Side-chain substitutions in a minibinder against a Sulfitobacter MarR-type protein

The target was an HTH marR-type domain-containing protein from Sulfitobacter.

Target sequence: MQNGTRWIYQSVLNILHRRGYEALTLPQLSFLASLDCGQTQASKVAERLGITRQAVYRTTTDLQDQGFLVLEPNPLQRNQKRIGMTDRGMVLATDARAALSEAETAFARRAGLDSIEELRGWLNVDLGAPL

Starting binder, 87 residues: SNFGSVPVDSLDIKLDPDDPDNYGQMVFVDLGKGHEAIVMMNFEIKGYRIKIVSRDADGKVKLLDRTYDVKPSELKSKIKEIIKELQ

All structures and binding effects described here were predicted by computation, and none is an experimental finding.

1. The starting binder served as the first template, the design against which a candidate was judged. Its loop residue Asp18, which grazed target Leu76, was changed to Asn. The variant was predicted to bind about as well as the template, which was retained. Asn18 grazed the same leucine, and binder Phe43 also came against it. The charge at this peripheral position apparently mattered little.

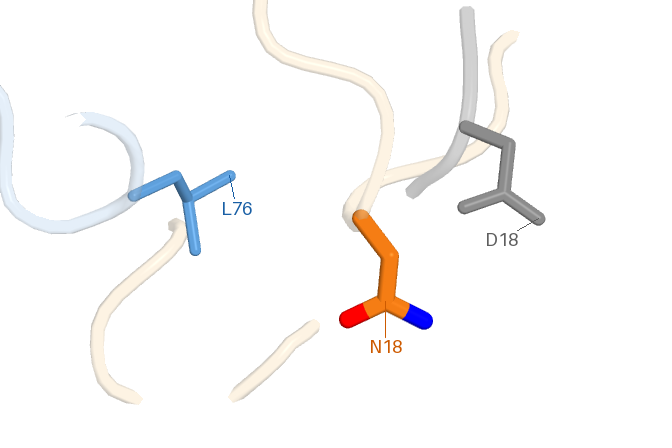
Asp18 to Asn near target Leu76, with the old binder laid onto the new pose, the old side chain gray, the new one orange and the target residue blue. Each close-up shows one of several predicted models, with close polar atoms joined by dashes; the text goes by what most predictions agree on, which may be fewer bonds.

2. Phe28, in the binder's first strand, lay against target Arg97 and was changed to Trp. The substitution tightened predicted binding, and this candidate became the template. Trp28 lay across Ala93, Thr94 and Arg97 of a target helix and hydrogen-bonded to Thr94, while binder Gly4 gained a backbone hydrogen bond to Arg97. The indole probably suited this partly polar surface because it offers both a broader face and an NH donor.

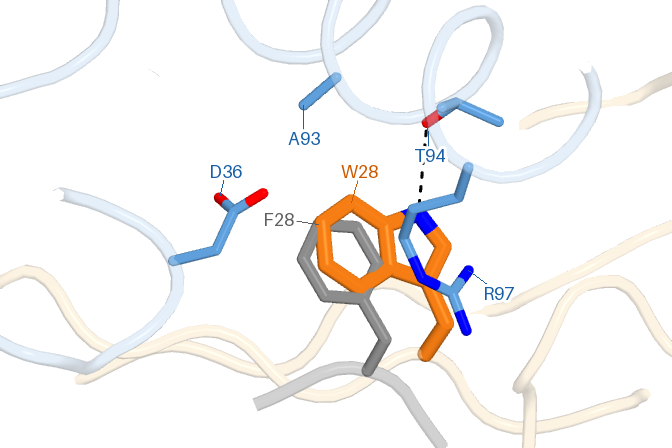
Phe28 to Trp beside target Ala93, Thr94 and Arg97.

3. Trp28, with its contacts to target Ala93, Thr94 and Arg97, was returned to Phe, and Ala57, in a loop without steady target contact, was changed to Glu. In the model, the target was engaged less well, so the template stood. Phe28 kept only the Arg97 contact, and Glu57 found no partner. Given the previous candidate, loss of the indole was the likelier cause.

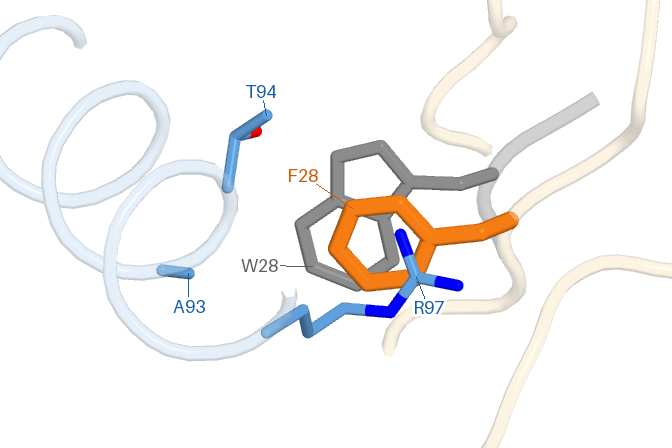
Trp28 to Phe beside target Ala93, Thr94 and Arg97.

4. Two binder loop residues were changed: Asp21, salt-bridged to target Lys44, to Glu, and Met26, resting against target Met85, to Leu. The pair did not appreciably alter predicted binding and was not kept. Glu21 preserved the salt bridge, whereas Leu26 only brushed Met85. Binder Pro20 gained a backbone hydrogen bond to target Thr40 and Phe43 met target Leu76, but Gly4 lost its bond to target Arg97. These small changes may have cancelled.

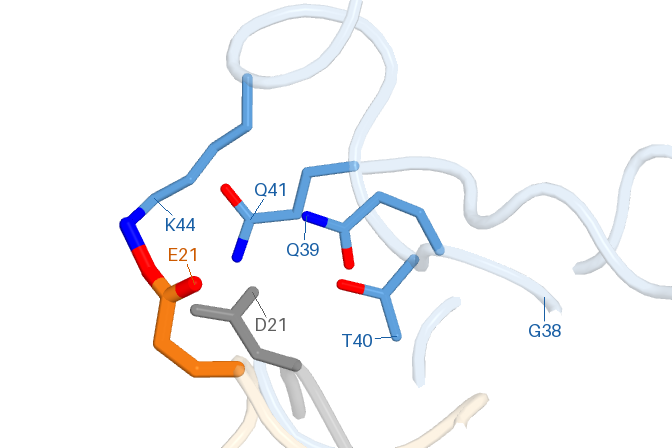
Asp21 to Glu beside target Gln39, Thr40 and Lys44.

5. Phe3, a loop residue whose backbone hydrogen-bonded to target Arg97, was changed to Trp. Arg55, in the third strand and lightly touching target Thr94, Asp95 and Ala98, was changed to Leu. The pair presumably made the binder inferior to the template, which was retained. Trp3 reached target Leu100, Ser101 and Arg120 but lacked the backbone bond, Leu55 had no steady contact, and Trp28 no longer lay against Thr94. The new aromatic contacts seemingly did not repay these losses.

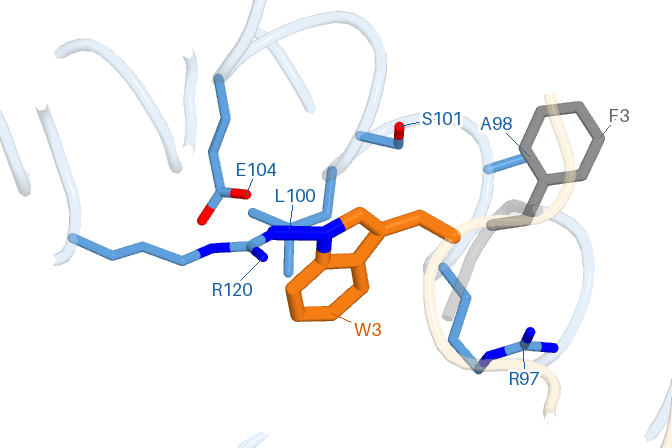
Phe3 to Trp near target Arg97, Leu100, Ser101 and Arg120.

6. Ile38, in the second strand and just reaching target Met90 and Thr94, was changed to Lys. Val61, in the fourth strand and seated against target Val91, Thr94 and Asp95, was changed to Ala. The variant was predicted to bind far less avidly and was dropped. It could not be placed reliably on the target, so its contacts were unknown. Either a charge beside the methionine or a gap left by the smaller alanine could have disrupted packing against the helix.

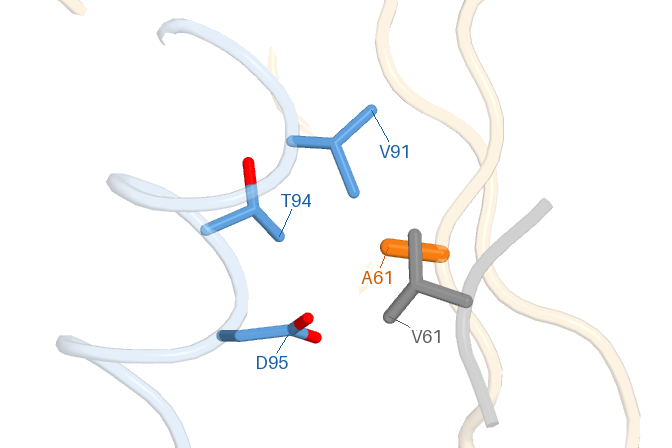
Val61 to Ala beside target Val91, Thr94 and Asp95.

7. Asn22 was changed to Gln and Gln25 to Lys, in a binder loop where neither had steady target contact. Together they tightened predicted binding, and the candidate became the template. Both longer side chains brushed target Gly38, and elsewhere binder Arg55 formed a salt bridge with target Asp95. Such light local contacts hardly explained the gain, although a small shift in pose favoring the salt bridge may have contributed.

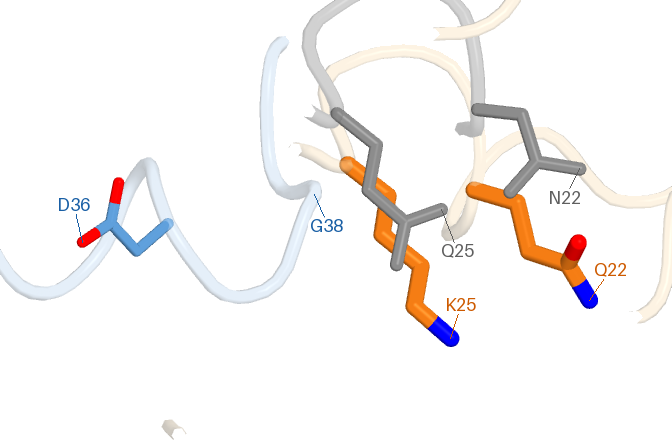
Asn22 to Gln and Gln25 to Lys near target Asp36 and Gly38.

8. Met40, in the second strand against target Met90, was changed to Glu. Arg55, paired with target Asp95 but also near the like-charged target Arg19, was changed to Met. The modelled target was engaged less well than by the template, which stayed. Glu40 scarcely reached Met90, and Met55 traded the salt bridge for contact with target Ala98. A new salt bridge from binder Glu36 to target Arg97 apparently could not offset the loss of both a nonpolar contact and an ion pair.

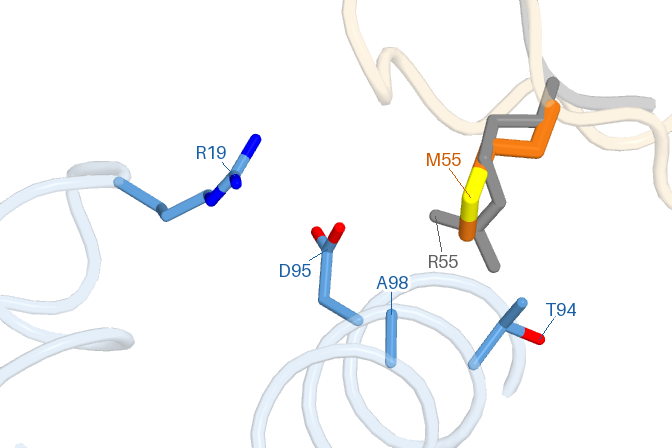
Arg55 to Met near target Arg19, Asp95 and Ala98.

9. Phe3, now resting against target Leu100, was changed to Gln. Trp28, which covered target Ala93 and Arg97 and hydrogen-bonded to Thr94, was changed to Leu. The pair greatly reduced predicted binding and was discarded. Gln3 merely grazed target Ser101, and Leu28 retained only Arg97. Binder Met26 moved from target Met85 to Ala93, Pro20 met target Leu76, and Arg55 lost its salt bridge. Removing both rings probably unsettled the fit along the helix.

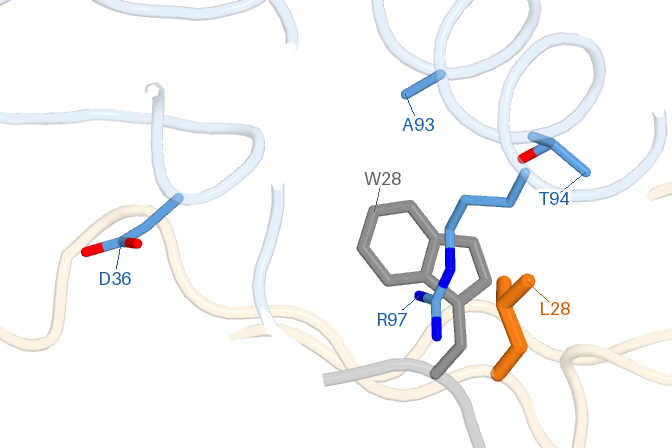
Trp28 to Leu beside target Ala93, Thr94 and Arg97.

10. Met41, a second-strand residue with no steady target contact, was changed to Ala. This presumably left the binder on par with the template, which was retained. Ala41 likewise made no contact. Because neighboring side chains in a strand point in opposite directions, position 41 probably faced away from the surface used by binder Met40.

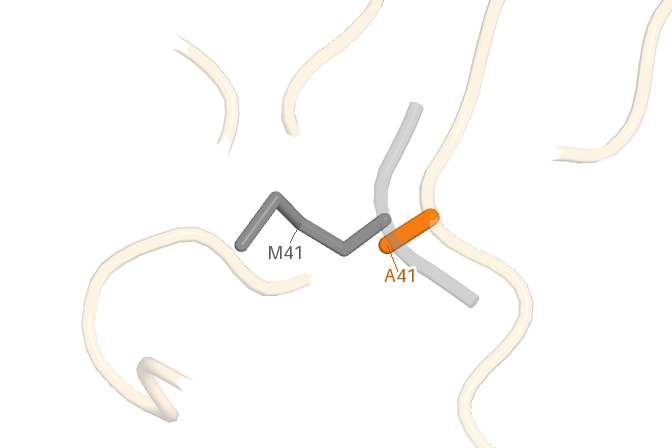
Met41 to Ala, with no target residue close enough to be drawn.

11. In the binder's loops, Gly4, whose backbone bonded to target Arg97, was changed to Lys, and Tyr23, which lay against target Leu76, to Glu. The variant was expected to bind about as avidly as the template and was not adopted. Lys4 only brushed Arg97, while Glu23 kept contact with Leu76 and both touched and hydrogen-bonded to target Thr40. One hydrogen bond may simply have replaced another.

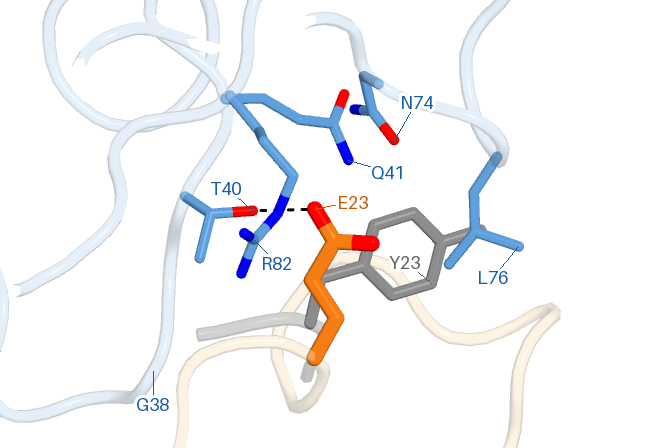
Tyr23 to Glu near target Thr40 and Leu76.

12. Lys80, in the binder's second helix and without steady target contact, was changed to Arg. The substitution preserved predicted binding, and the template stayed. Arg80 also remained clear of the target, so exchanging one positive side chain for another probably changed nothing at the interface.

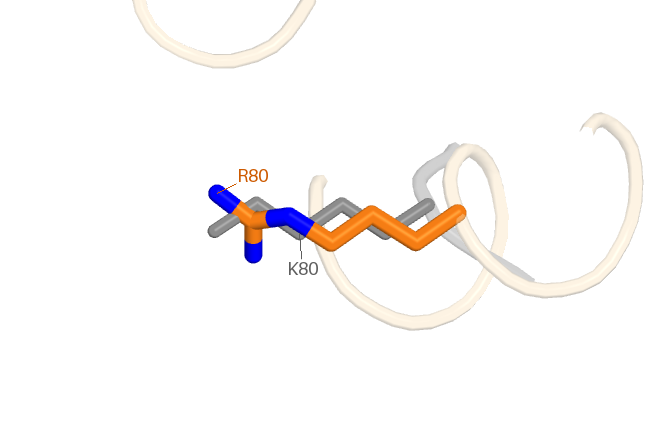
Lys80 to Arg, with no target residue close enough to be drawn.

13. Glu36, in the second strand and grazing target Thr94, was changed to Ile. Phe43, in a loop and grazing target Arg82, was changed to Lys. The target was predicted to be engaged far worse, and the candidate was dropped. Neither new residue held a steady contact, but losing two light touches seemed too little to explain the drop. Lys43 may have been repelled by Arg82, and Ile36 could not pair with target Arg97 as the glutamate sometimes had.

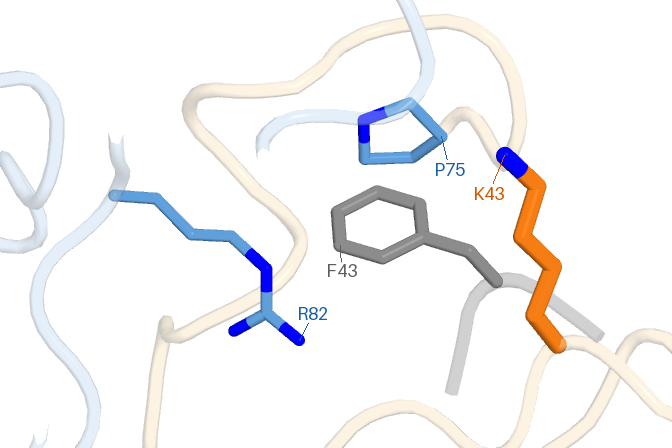
Phe43 to Lys near target Pro75 and Arg82.

14. Gly4, hydrogen-bonded through its backbone to target Arg97, was changed to Ser. This did not noticeably alter predicted binding, and the template was retained. Ser4 made the same bond, suggesting that the loop had room for a small side chain.

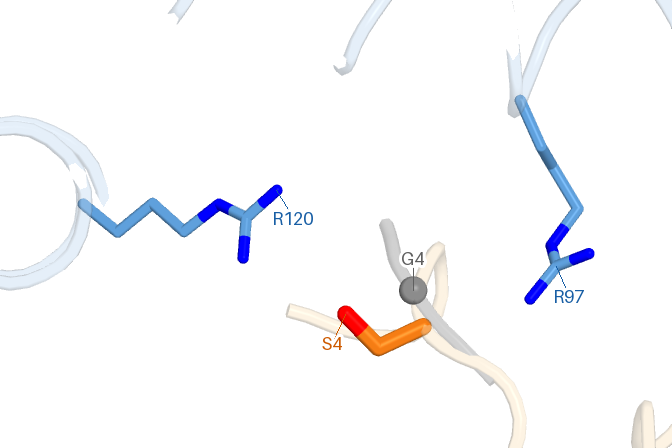
Gly4 to Ser near target Arg97 and Arg120.

15. Ile13, in the binder's first helix and without steady target contact, was changed to Ser, and Phe43, at the fringe of target Arg82, to Gln. The pair presumably made the binder superior to the template, and the candidate took its place. Ser13 made no contact, and Gln43 still grazed Arg82. Elsewhere, binder Asp21 gained a hydrogen bond to target Gln39 and Glu36 a salt bridge with target Arg97, while Gly4 lost its backbone bond. The benefit appeared indirect and could not be assigned to either substitution.

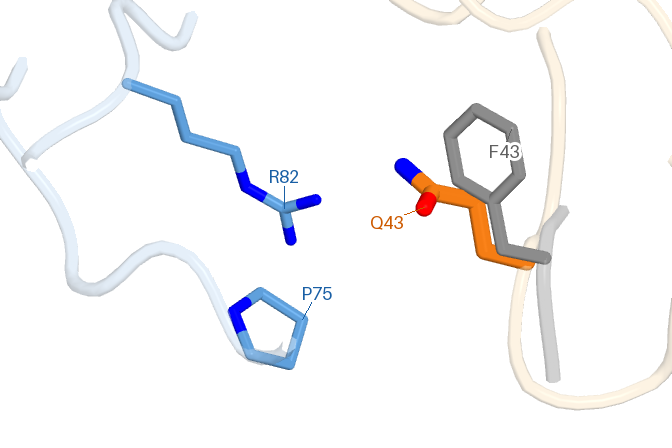
Phe43 to Gln near target Pro75 and Arg82.

16. Ser5, a loop residue brushing target Arg97, was changed to Thr, and Lys14, in the first helix without steady target contact, to Val. The variant was predicted to bind less avidly than the template, which stood. Local contacts were unchanged, and Gly4 regained its bond to Arg97. However, the hydrogen bonds from binder Asp21 to target Gln39 and between the backbones of binder Gly24 and target Gly38 disappeared. The β-branched side chains may have shifted the binder's loops.

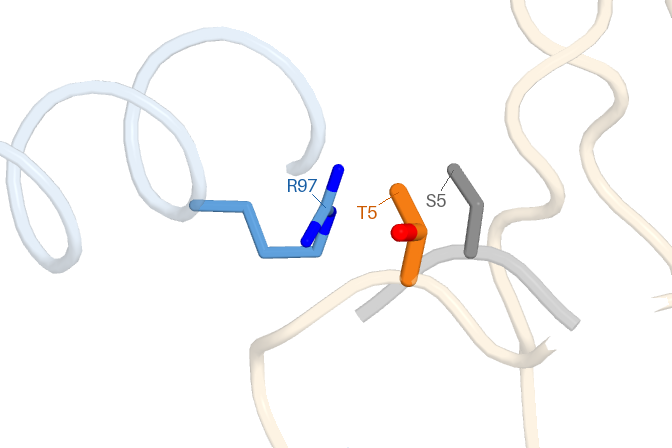
Ser5 to Thr near target Arg97.

17. Phe3, against target Leu100, was changed to Asp, and Trp28, against target Ala93 and Arg97 and bonded to Thr94, to Phe. The pair loosened predicted binding and was not kept. Asp3 still touched Leu100 and made a backbone bond to Arg97, but lay near the like-charged target Glu104. Phe28 touched Thr94 and Arg97 without a hydrogen bond. Repulsion and loss of the indole probably both contributed.

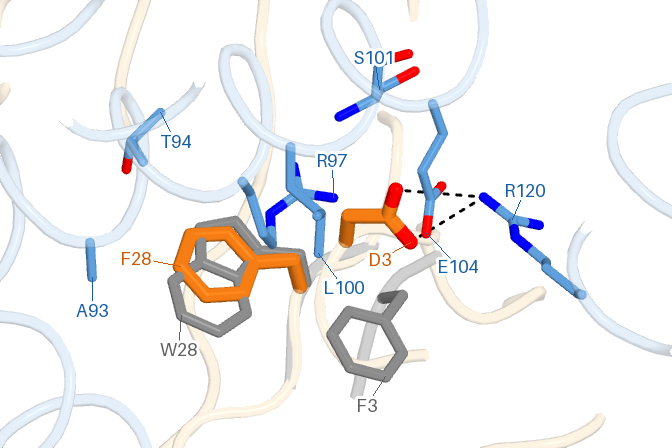
Phe3 to Asp and Trp28 to Phe near target Thr94, Arg97, Leu100 and Glu104.

18. Gln22, which brushed target Gly38, was changed to Phe, and Val53, in the third strand and just reaching target Thr94, to Leu. In the model, the target was engaged far worse than by the template, which was retained. Leu53 made fuller contact with Thr94, but Phe22 had no steady contact, and binder Asp21 lost its bonds to both target Gln39 and Lys44. The ring may have distorted its loop, or the larger leucine may have tilted the binder.

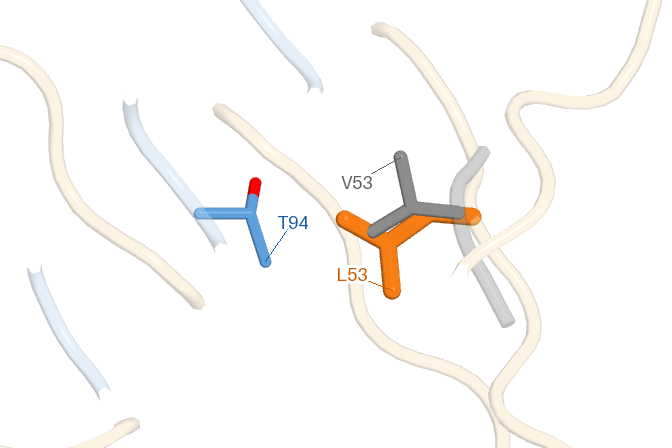
Val53 to Leu beside target Thr94.

19. Gln22, at the edge of target Gly38, was changed to Val alone. This reduced predicted binding, so the template stayed. Val22 made no steady contact, and the backbone hydrogen bond between binder Gly24 and target Gly38 was lost. As with phenylalanine, a nonpolar residue here accompanied the loss of neighboring polar bonds, suggesting that it disturbed the loop's shape.

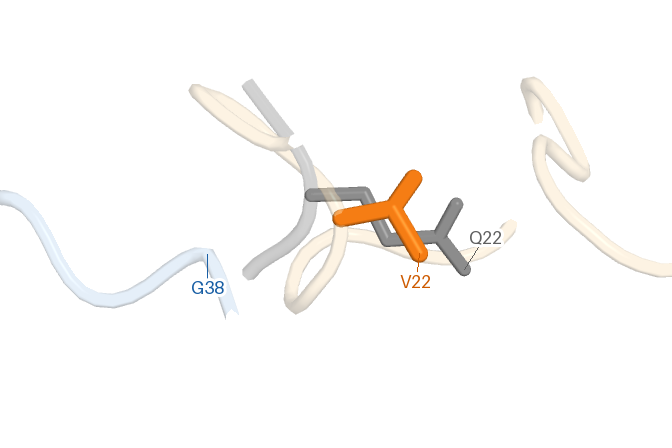
Gln22 to Val near target Gly38.

The best design overall was candidate 15, which had a confidently modelled interface and was predicted to bind far better than the starting binder. It carried Ile13 to Ser, Asn22 to Gln, Gln25 to Lys, Phe28 to Trp and Phe43 to Gln.

Final sequence: SNFGSVPVDSLDSKLDPDDPDQYGKMVWVDLGKGHEAIVMMNQEIKGYRIKIVSRDADGKVKLLDRTYDVKPSELKSKIKEIIKELQ

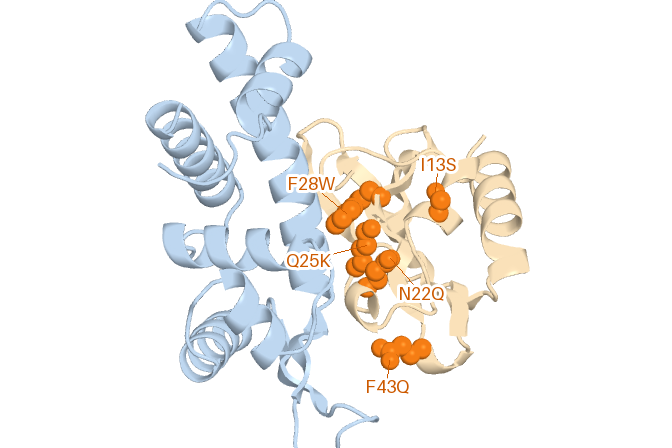
The final complex, with the target pale blue, the binder pale orange and the side chains that differ from the start as orange spheres.

The predictions favored a binder whose strands covered the target helix around Met90, Thr94 and Arg97. The clearest preference was for Trp at binder position 28, combining a broad ring with a hydrogen bond to target Thr94. Nonpolar side chains surrounded it: binder Met26 against target Met85, Met40 against Met90, Val61 against Val91, Thr94 and Asp95, and Phe3 against Leu100. Charged partners completed the surface, with binder Glu36 paired to target Arg97 and Lys51 to target Asp87, which binder Leu63 also touched. Positions 51 and 63 were never varied.

At the target loop around Gly38, the predictions favored polar contacts. These came from an acid at binder position 21, facing target Lys44 and Gln39, and from the backbone of binder Gly24, with Gln22 and Lys25 alongside.

The predictions argued against a smaller residue at binder position 28 or a nonpolar one at 22. More tentatively, because these substitutions came in pairs, they disfavored replacing Phe3, Glu36 or Arg55, shrinking Val61, placing charges at 38 or 40 near target Met90, and putting Lys at 43 near target Arg82.